Scientist: A proline on one of the target's strands sits among the antibody's aromatic side chains. The target is a SPOR domain-containing protein from the Parcubacteria group, possibly just one domain of it: MKKTEEKRVWRLEGYDTFEGGHDAFYPIEGEYESESAAQTAARQRLKKLERSQPSSSSGGQSSTGIQDRVYIVRPNGEKYRFSG

The starting antibody Fv, numbered sequentially along each chain, is: VH: EVQLVESGAEVKKPGASVKVSCKASGYNFTFYFIHWVRQAPGQRLEWMGWIAPYYDYTKYSQKFQDRVTITRDTSASTAYMELSSLRSEDTAIYYCARLNWDLTISPSGSSDDEFDYWGQGTLVTVSS VL: QSALTQPASVSGSPGQSITISCTGTSSDGRGIFDASWFQQHPGKAPKLMLYDVSKRPSGVSSRFSGSKSGNTASLTISGLQAEDEADYYCSSYASPPELVFGGGTKLTVL

Computed backbone of the complex, before any changes:
């Protein structure tokens, strides 16, 4: 039986603040080989979210922080919010 | 070389189901979503849903969510789309696709992350 | 869910430039304008021409360019050639991620 050759990869997840709760997490496409690479991708994701869900705009997410959040998922499954 | 190869054309009667397969090769299957998009003759593209194979997580179009099921077999690097309760208007070409990664840093470190890859399309004909 | 509106058709002569518009409507205030553009020739799968509004995958001619102003993304094709005659679809990737296609624009090259 093949023991899993687990690549140690980092992933990103989004959090839909409008939905809230545990069902608010969704996968973001991509796997990364280091935490530094995942953080760089997360930063770029936040820039894209600001463009499509501007925190200061009445047409985007409200100033109450409804903008989607980005989490980094470590290889062991632990995740933390990335804020910049 | 990234490739997506779909199963062959299907002819079905109304009320039946169809299951189309999409075998991926040339990349790590769990790194990317697989989208399903259909196109009826002379009509626009319609997105049906995607699967994130690592998570076995799916997102469906509201139009199809009651009739479509997207699954995968990671050991076979294959995604599946099953559409039930078929009608004549479901006659279409069904594509699977790996769409481009639009961040500046490639998840795999490969230059092919910026490209889209489509299956050859599977014609499903629903006729009585 | 969002909708993307494109003109049904546009036309131009060889050597000219044309622009195809894609206007988003969002009922929930979420932006949908990280637009991508796909070219589709008859009987073939779509091909990505632009993503993230204006970025080109390697191998796509610089004659294809993109821009965005407000809720409208634009694809501009300069130096029209016969092979540019095709259907063009804009798309946007919402959050949570759903893909939305526009209705498509048939480009005719006279």
């Amino acid at each position: 039986m093949k023991k899993t050759e687990e690549k140690r990869v980092w992933r990103l997840e989004g959090y839909d603040t409008f939905e809230g709760g545990h069902d608010a997490f969704y996968p973001i496409e991509g796997e990364y080989e280091s935490e530094s690479a995942a953080q760089t991708a997360a930063r770029q994701r936040l820039k894209k979210l600001e463009r499509s869900q501007p925190s200061s705009s009445s047409g985007g997410q409200s100033s109450t922080g409804i903008q989607d959040r980005v989490y980094i998922v470590r290889p062991n499954g632990e995740k933390y919010r990335f804020s910049g | 070389e990234v490739q997506l190869v779909e199963s062959g054309a299907e002819v079905k009667k109304p009320g039946a189901s169809v299951k189309v397969s999409c075998k991926a090769s040339g990349y790590n299957f769990t790194f990317y979503f697989i989208h399903w998009v259909r196109q009826a003759p002379g009509q626009r593209l319609e997105w049906m849903g995607w699967i994130a194979p690592y998570y076995d997580y799916t997102k469906y179009s509201q139009k199809f969510q009651d009739r479509v099921t997207i699954t995968r077999d990671t050991s076979a690097s294959t995604a599946y789309m099953e559409l039930s309760s078929l009608r004549s208007e479901d006659t279409a070409i069904y594509y699977c696709a790996r769409l481009n990664w639009d961040l500046t840093i490639s998840p795999s470190g490969s230059s092919d992350d910026e490209f889209d890859y489509w299956g050859q399309g599977t014609l499903v004909t629903v006729s009585s | 869910q969002s909708a993307l509106t494109q003109p049904a058709s546009v036309s131009g002569s060889p050597g000219q430039s044309i622009t195809i518009s894609c206007t988003g409507t969002s009922s929930d205030g979420r932006g949908i304008f990280d637009a991508s553009w796909f070219q589709q020739h008859p009987g073939k799968a779509p091909k990505l021409m632009l993503y993230d509004v204006s970025k080109r995958p390697s191998g796509v001619s610089s004659r294809f360019s993109g821009s965005k102003s407000g809720n409208t993304a634009s694809l501009t094709i300069s130096g029209l050639q016969a092979e540019d005659e095709a259907d063009y679809y804009c798309s946007s990737y919402a959050s949570p991620p759903e893909l939305v296609f526009g209705g498509g624009t048939k480009l005719t090259v006279l």

Colleague: That is target P27, touched by heavy-chain F33, W50, A52, Y55 and Y57. Every structure and outcome here is a computed prediction, with no laboratory measurement behind it.

Scientist: Is heavy-chain S108→K + light-chain G31→L better, worse or the same for binding?

Colleague: About the same, by prediction, so the start remains the baseline, our best design so far. Heavy-chain 108 makes no lasting contact as serine or lysine. Light-chain 31 hydrogen-bonds to target S52 through its backbone, which leucine can do as well as glycine.

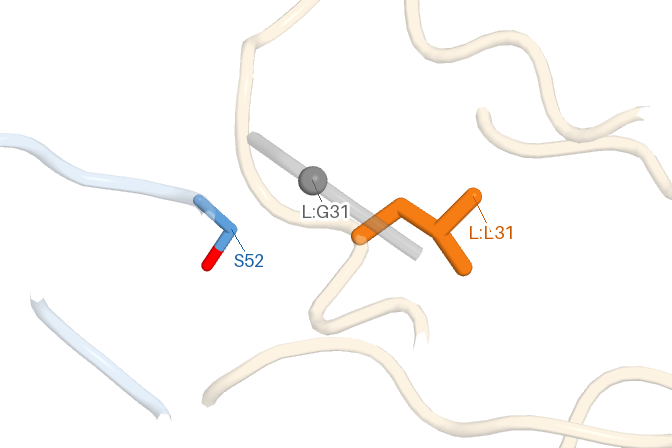
Light-chain G31→L beside target S52, with the old side chain gray, the new one orange and the target blue. Only one of the repeated predictions is pictured each time, with dashes for its possible hydrogen bonds; only those that persist from model to model count as bonds in the text.

Scientist: Is heavy-chain Y54→K + P107→R + S108→Q likely to strengthen binding?

Colleague: No, it is predicted to weaken it greatly, with no reliable placement on the target. In the baseline, heavy-chain Y54 lies against target R11 and hydrogen-bonds to it, P107 rests on target G30 and E31, and S108 is free. Lysine might repel R11, and losing proline might loosen CDR-H3, but the effects can't be separated.

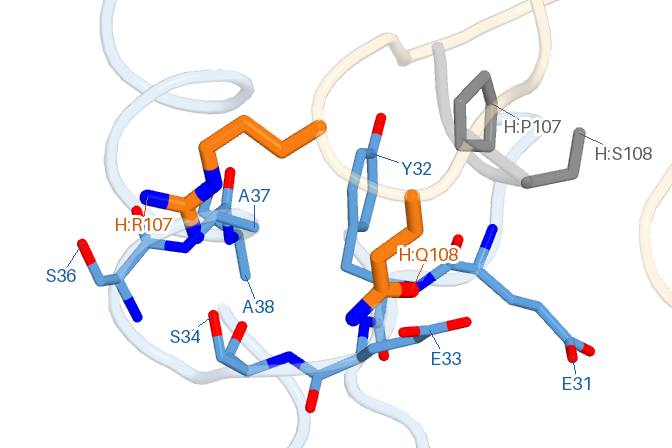
Heavy-chain P107→R + S108→Q near target E31, Y32 and E33.

Scientist: With heavy-chain T30→S + Y57→V, would you expect a stronger or weaker binder?

Colleague: Much weaker in the model, and the complex is uncertain. Heavy-chain T30 only grazes target E31, whereas Y57 covers target Y26 and P27. I suspect valine can't replace that broad ring, though the serine comes with it.

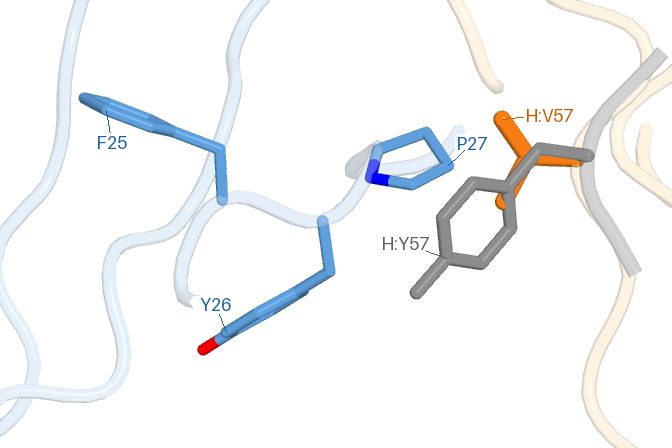
Heavy-chain Y57→V beside target F25, Y26 and P27.

Scientist: How does heavy-chain Y57→I + T104→Y + light-chain D52→W compare with the baseline?

Colleague: Far worse, as computed, with no dependable arrangement. The swaps remove the ring over target Y26 and P27, add bulk where heavy-chain T104 meets target Q44, and take away light-chain D52's salt bridge to target R51. Any could be costly.

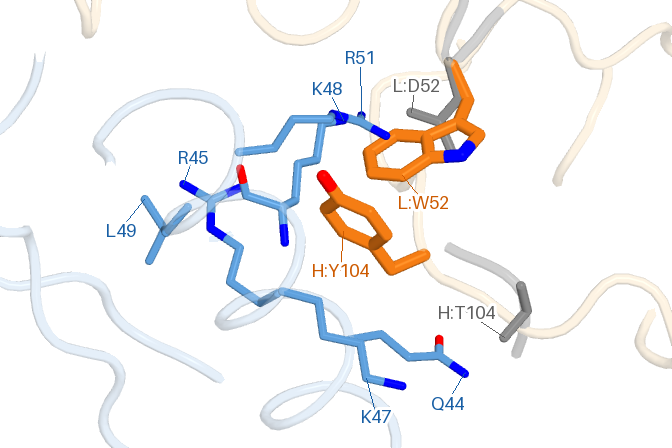
Heavy-chain T104→Y + light-chain D52→W near target Q44, K48 and R51.

Scientist: Should heavy-chain T30→D + Y57→R + P107→A improve binding?

Colleague: No, predicted binding falls sharply and the docking is unresolved. Aspartate puts negative charge near target E31, and alanine removes the proline resting there. Valine, isoleucine and arginine at heavy-chain 57 all appear in poor variants, suggesting that target Y26 and P27 prefer a ring, though none is tested alone.

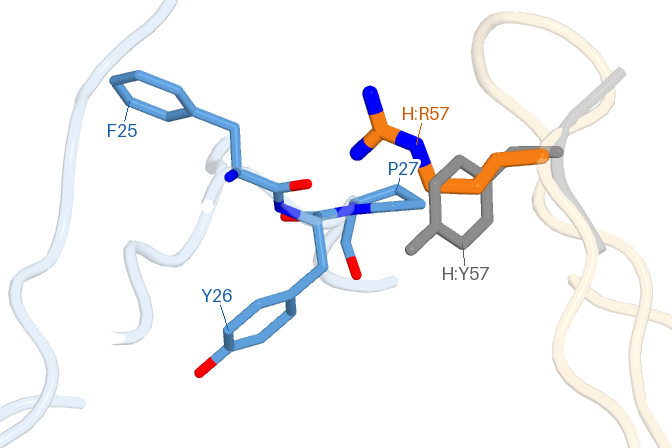
Heavy-chain Y57→R beside target F25, Y26 and P27.

Scientist: Would heavy-chain F33→Y + W101→L make a stronger or weaker binder?

Colleague: Stronger, by prediction, and both swaps enter the baseline. Heavy-chain F33 lies across target P27, I28 and E29. Tyrosine keeps the backbone hydrogen bond to E29 and adds a bond to P27's backbone, as its hydroxyl allows. Heavy-chain W101 presses on target E29 and G30, while leucine merely brushes E29 and K48. Nearby, heavy-chain F31 gains target V9 and R11, though Y54 loses its hydrogen bond to R11. The hydroxyl, the extra room or both may help.

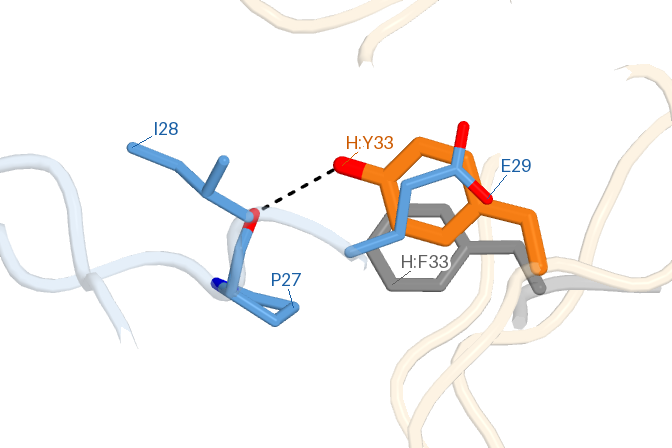
Heavy-chain F33→Y beside target P27, I28 and E29.

Scientist: Is light-chain G31→H + S95→K better, worse or level with that baseline?

Colleague: Far worse in the prediction. Light-chain G31 has no stable contact in this baseline, and histidine reaches target P54. Light-chain 95 trades a hydrogen bond to target Y26 for a salt bridge to D16. But the antibody shifts, and heavy-chain F31 and Y32 lose their hold on target G30, which may outweigh those gains.

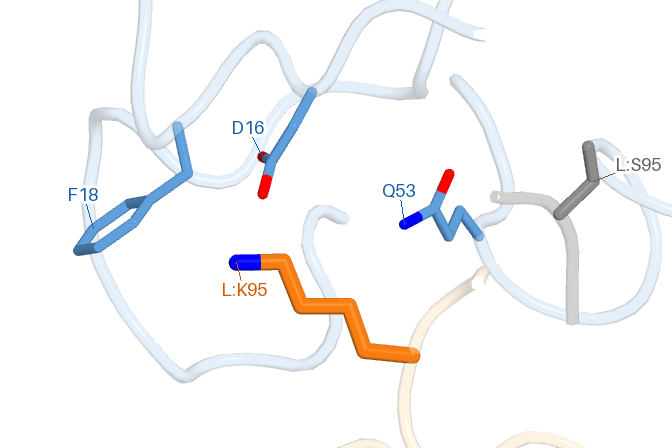
Light-chain S95→K near target D16, F18 and Q53.

Scientist: Is heavy-chain I105→L + light-chain S95→K likely to tighten binding?

Colleague: No, it is expected to bind much more weakly. Leucine keeps isoleucine's contact with target Y32 and adds T40 and A41, while lysine leaves target Y26 for D16 and E19. Again the antibody moves, and heavy-chain F31 loses target V9, R11 and G30. Local gains apparently don't cover that loss.

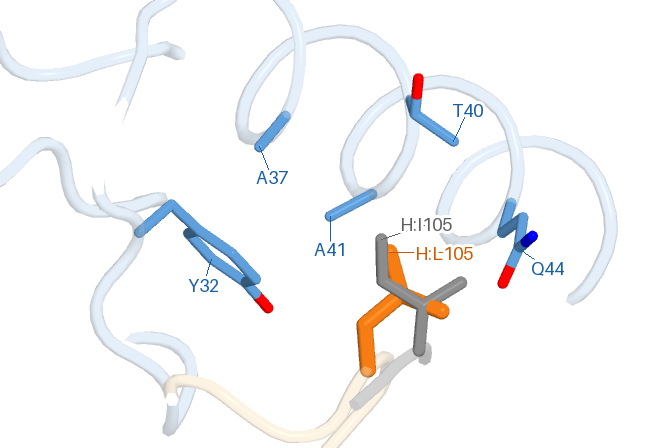
Heavy-chain I105→L near target Y32, T40 and A41.

Scientist: Stronger or weaker with heavy-chain N28→T + Y32→H?

Colleague: Much weaker, as modelled. Threonine drops asparagine's hydrogen bond to target E31. Heavy-chain Y32 lies on target G30 and E31, but the smaller histidine hardly reaches even E29. Heavy-chain F31 also lets go of target V9, R11 and G30, so CDR-H1 seems to work as a unit.

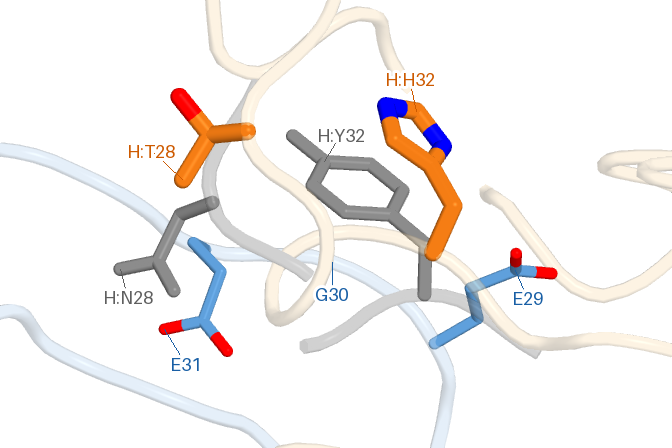
Heavy-chain Y32→H + N28→T near target E29, G30 and E31.

Scientist: Where does heavy-chain Y32→H + Y55→D stand against the baseline?

Colleague: Far below it in predicted binding, with no trustworthy complex. Besides changing the ring over target G30 and E31, it removes heavy-chain Y55, which hydrogen-bonds to target R11 and E13 and rests on E13 and P27. Aspartate is shorter and might repel E13.

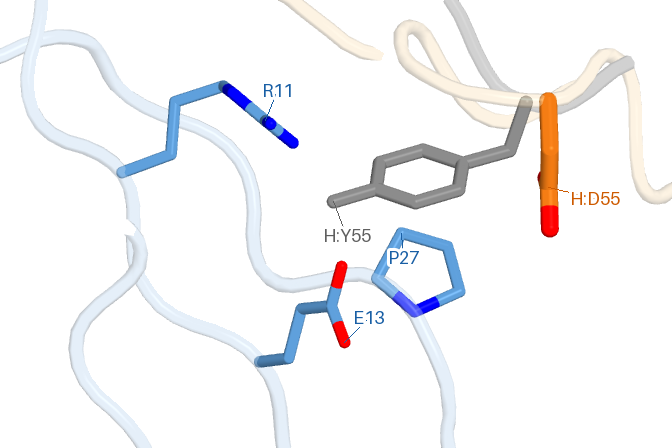
Heavy-chain Y55→D near target R11, E13 and P27.

Scientist: Is heavy-chain Y33→S + Y55→D likely to help?

Colleague: No, the prediction is much poorer, and the antibody finds no convincing position. Both tyrosines engage target P27 in the baseline. Serine keeps a hydroxyl, but probably lacks the reach to bond to P27's backbone.

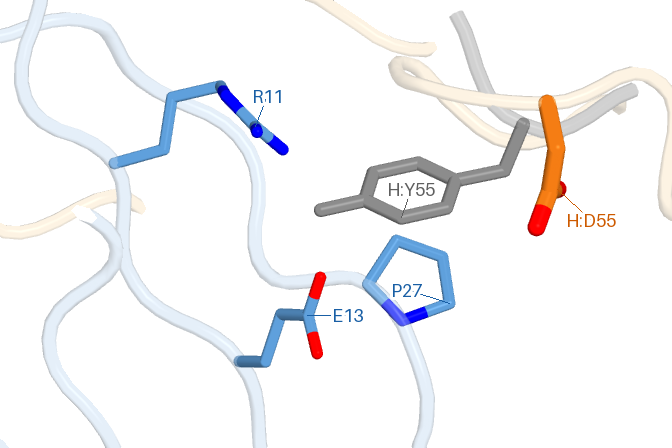
Heavy-chain Y55→D among target R11, E13 and P27.

Scientist: Would heavy-chain F31→D + D102→G + light-chain F33→N bind more strongly or more weakly?

Colleague: Far more weakly, the model suggests, without settling on a structure. In the baseline, heavy-chain F31 covers target V9, R11 and E31, heavy-chain D102 holds target E29 and forms a salt bridge with R45, and light-chain F33 leans on target R51 and S52. Both rings and the charge pair go together, so none can be singled out.

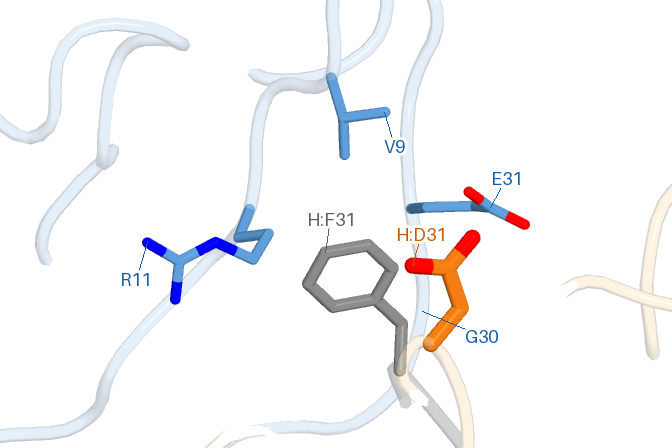
Heavy-chain F31→D near target V9, R11, G30 and E31.

Scientist: Is heavy-chain Y55→R + L101→F better, worse or unchanged?

Colleague: Predicted to be far worse, with the binding mode unclear. Arginine could pair with target E13 but would also face R11. Tyrosine's neutral hydroxyl suits both, which may explain why variants with either charge fare badly. Phenylalanine also restores bulk where leucine skims target E29 and K48, another possible cause.

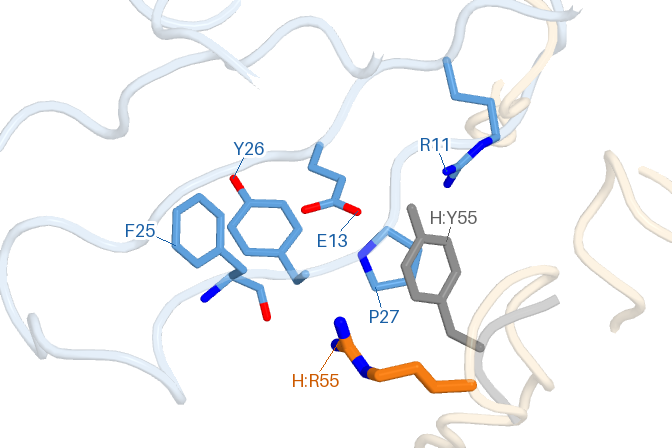
Heavy-chain Y55→R near target R11, E13 and P27.

Scientist: Might heavy-chain Y33→D + light-chain F33→G + S95→T strengthen binding?

Colleague: No, computed binding drops steeply and no credible fit emerges. Aspartate replaces the ring beside target P27 with a charge near E29, which plausibly repels it. Glycine strips the ring from target R51 and S52, while threonine is a mild change to the serine bonding target Y26.

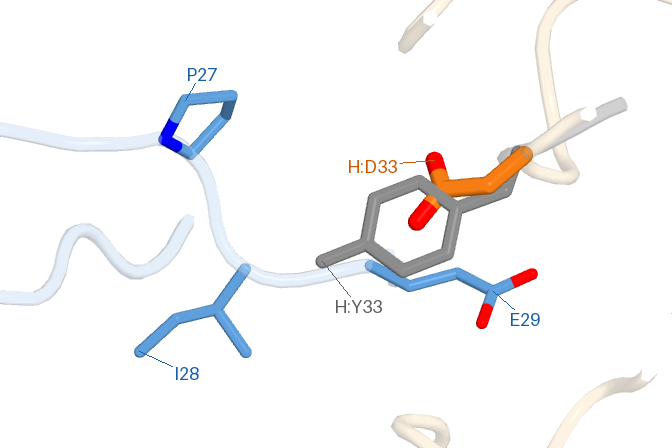
Heavy-chain Y33→D beside target P27, I28 and E29.

Scientist: With heavy-chain N28→R + W50→M + light-chain S95→K, stronger or weaker?

Colleague: Stronger in the prediction, and all the swaps are kept. Arginine replaces the hydrogen bond to target E31 with a salt bridge and lies against that residue. Heavy-chain 50 has no persistent contact in the baseline or the variant. Lysine again exchanges target Y26 for D16, and light-chain F33 gains target L49. That lysine also appears in much poorer variants, so its value may depend on CDR-H1 staying seated.

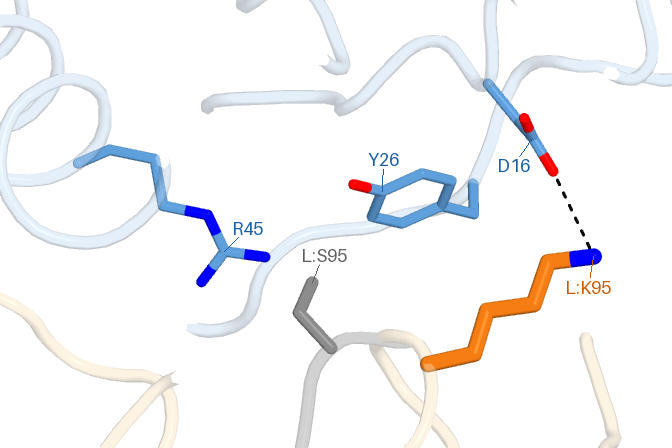
Light-chain S95→K near target D16, Y26 and R45.

Scientist: Which design comes out best overall?

Colleague: That one, carrying heavy-chain N28→R + F33→Y + W50→M + W101→L + light-chain S95→K. Its interface is confidently modelled, and it is predicted to bind far better than the start: VH: EVQLVESGAEVKKPGASVKVSCKASGYRFTFYYIHWVRQAPGQRLEWMGMIAPYYDYTKYSQKFQDRVTITRDTSASTAYMELSSLRSEDTAIYYCARLNLDLTISPSGSSDDEFDYWGQGTLVTVSS VL: QSALTQPASVSGSPGQSITISCTGTSSDGRGIFDASWFQQHPGKAPKLMLYDVSKRPSGVSSRFSGSKSGNTASLTISGLQAEDEADYYCSSYAKPPELVFGGGTKLTVL

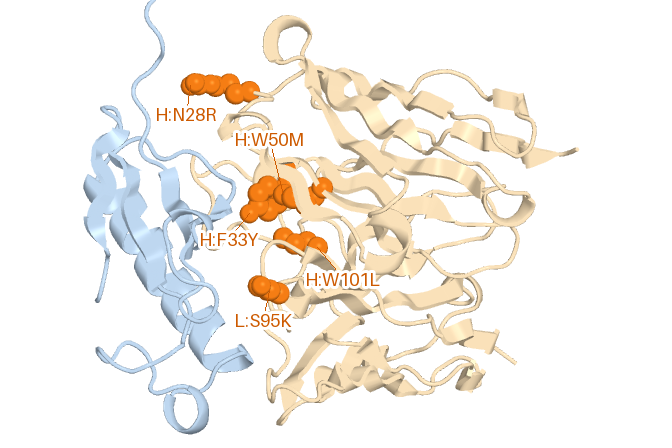
The final complex, with the target pale blue, the antibody pale orange and the changed side chains as orange spheres.

Scientist: So what does this target want from a binder?

Colleague: The predictions favor aromatic rings along target Y26 to E31: phenylalanine at heavy-chain 31 and tyrosines at 32, 33, 55 and 57, with Y33 bonding to P27's backbone and Y55 to target R11 and E13. Leucine suffices at heavy-chain 101. Against the target's helix, heavy-chain T104 and I105 and light-chain F33 supply the packing.

Around those, they favor complementary charges: heavy-chain R28 for target E31, light-chain K95 for target D16, heavy-chain D102 for target R45, and light-chain D34 and D52 for target K48 and R51. Since swaps always come in groups, each preference is an inference. The predictions argue against shrinking or charging the central rings, and against new contacts that come at the cost of heavy-chain F31's hold on the target.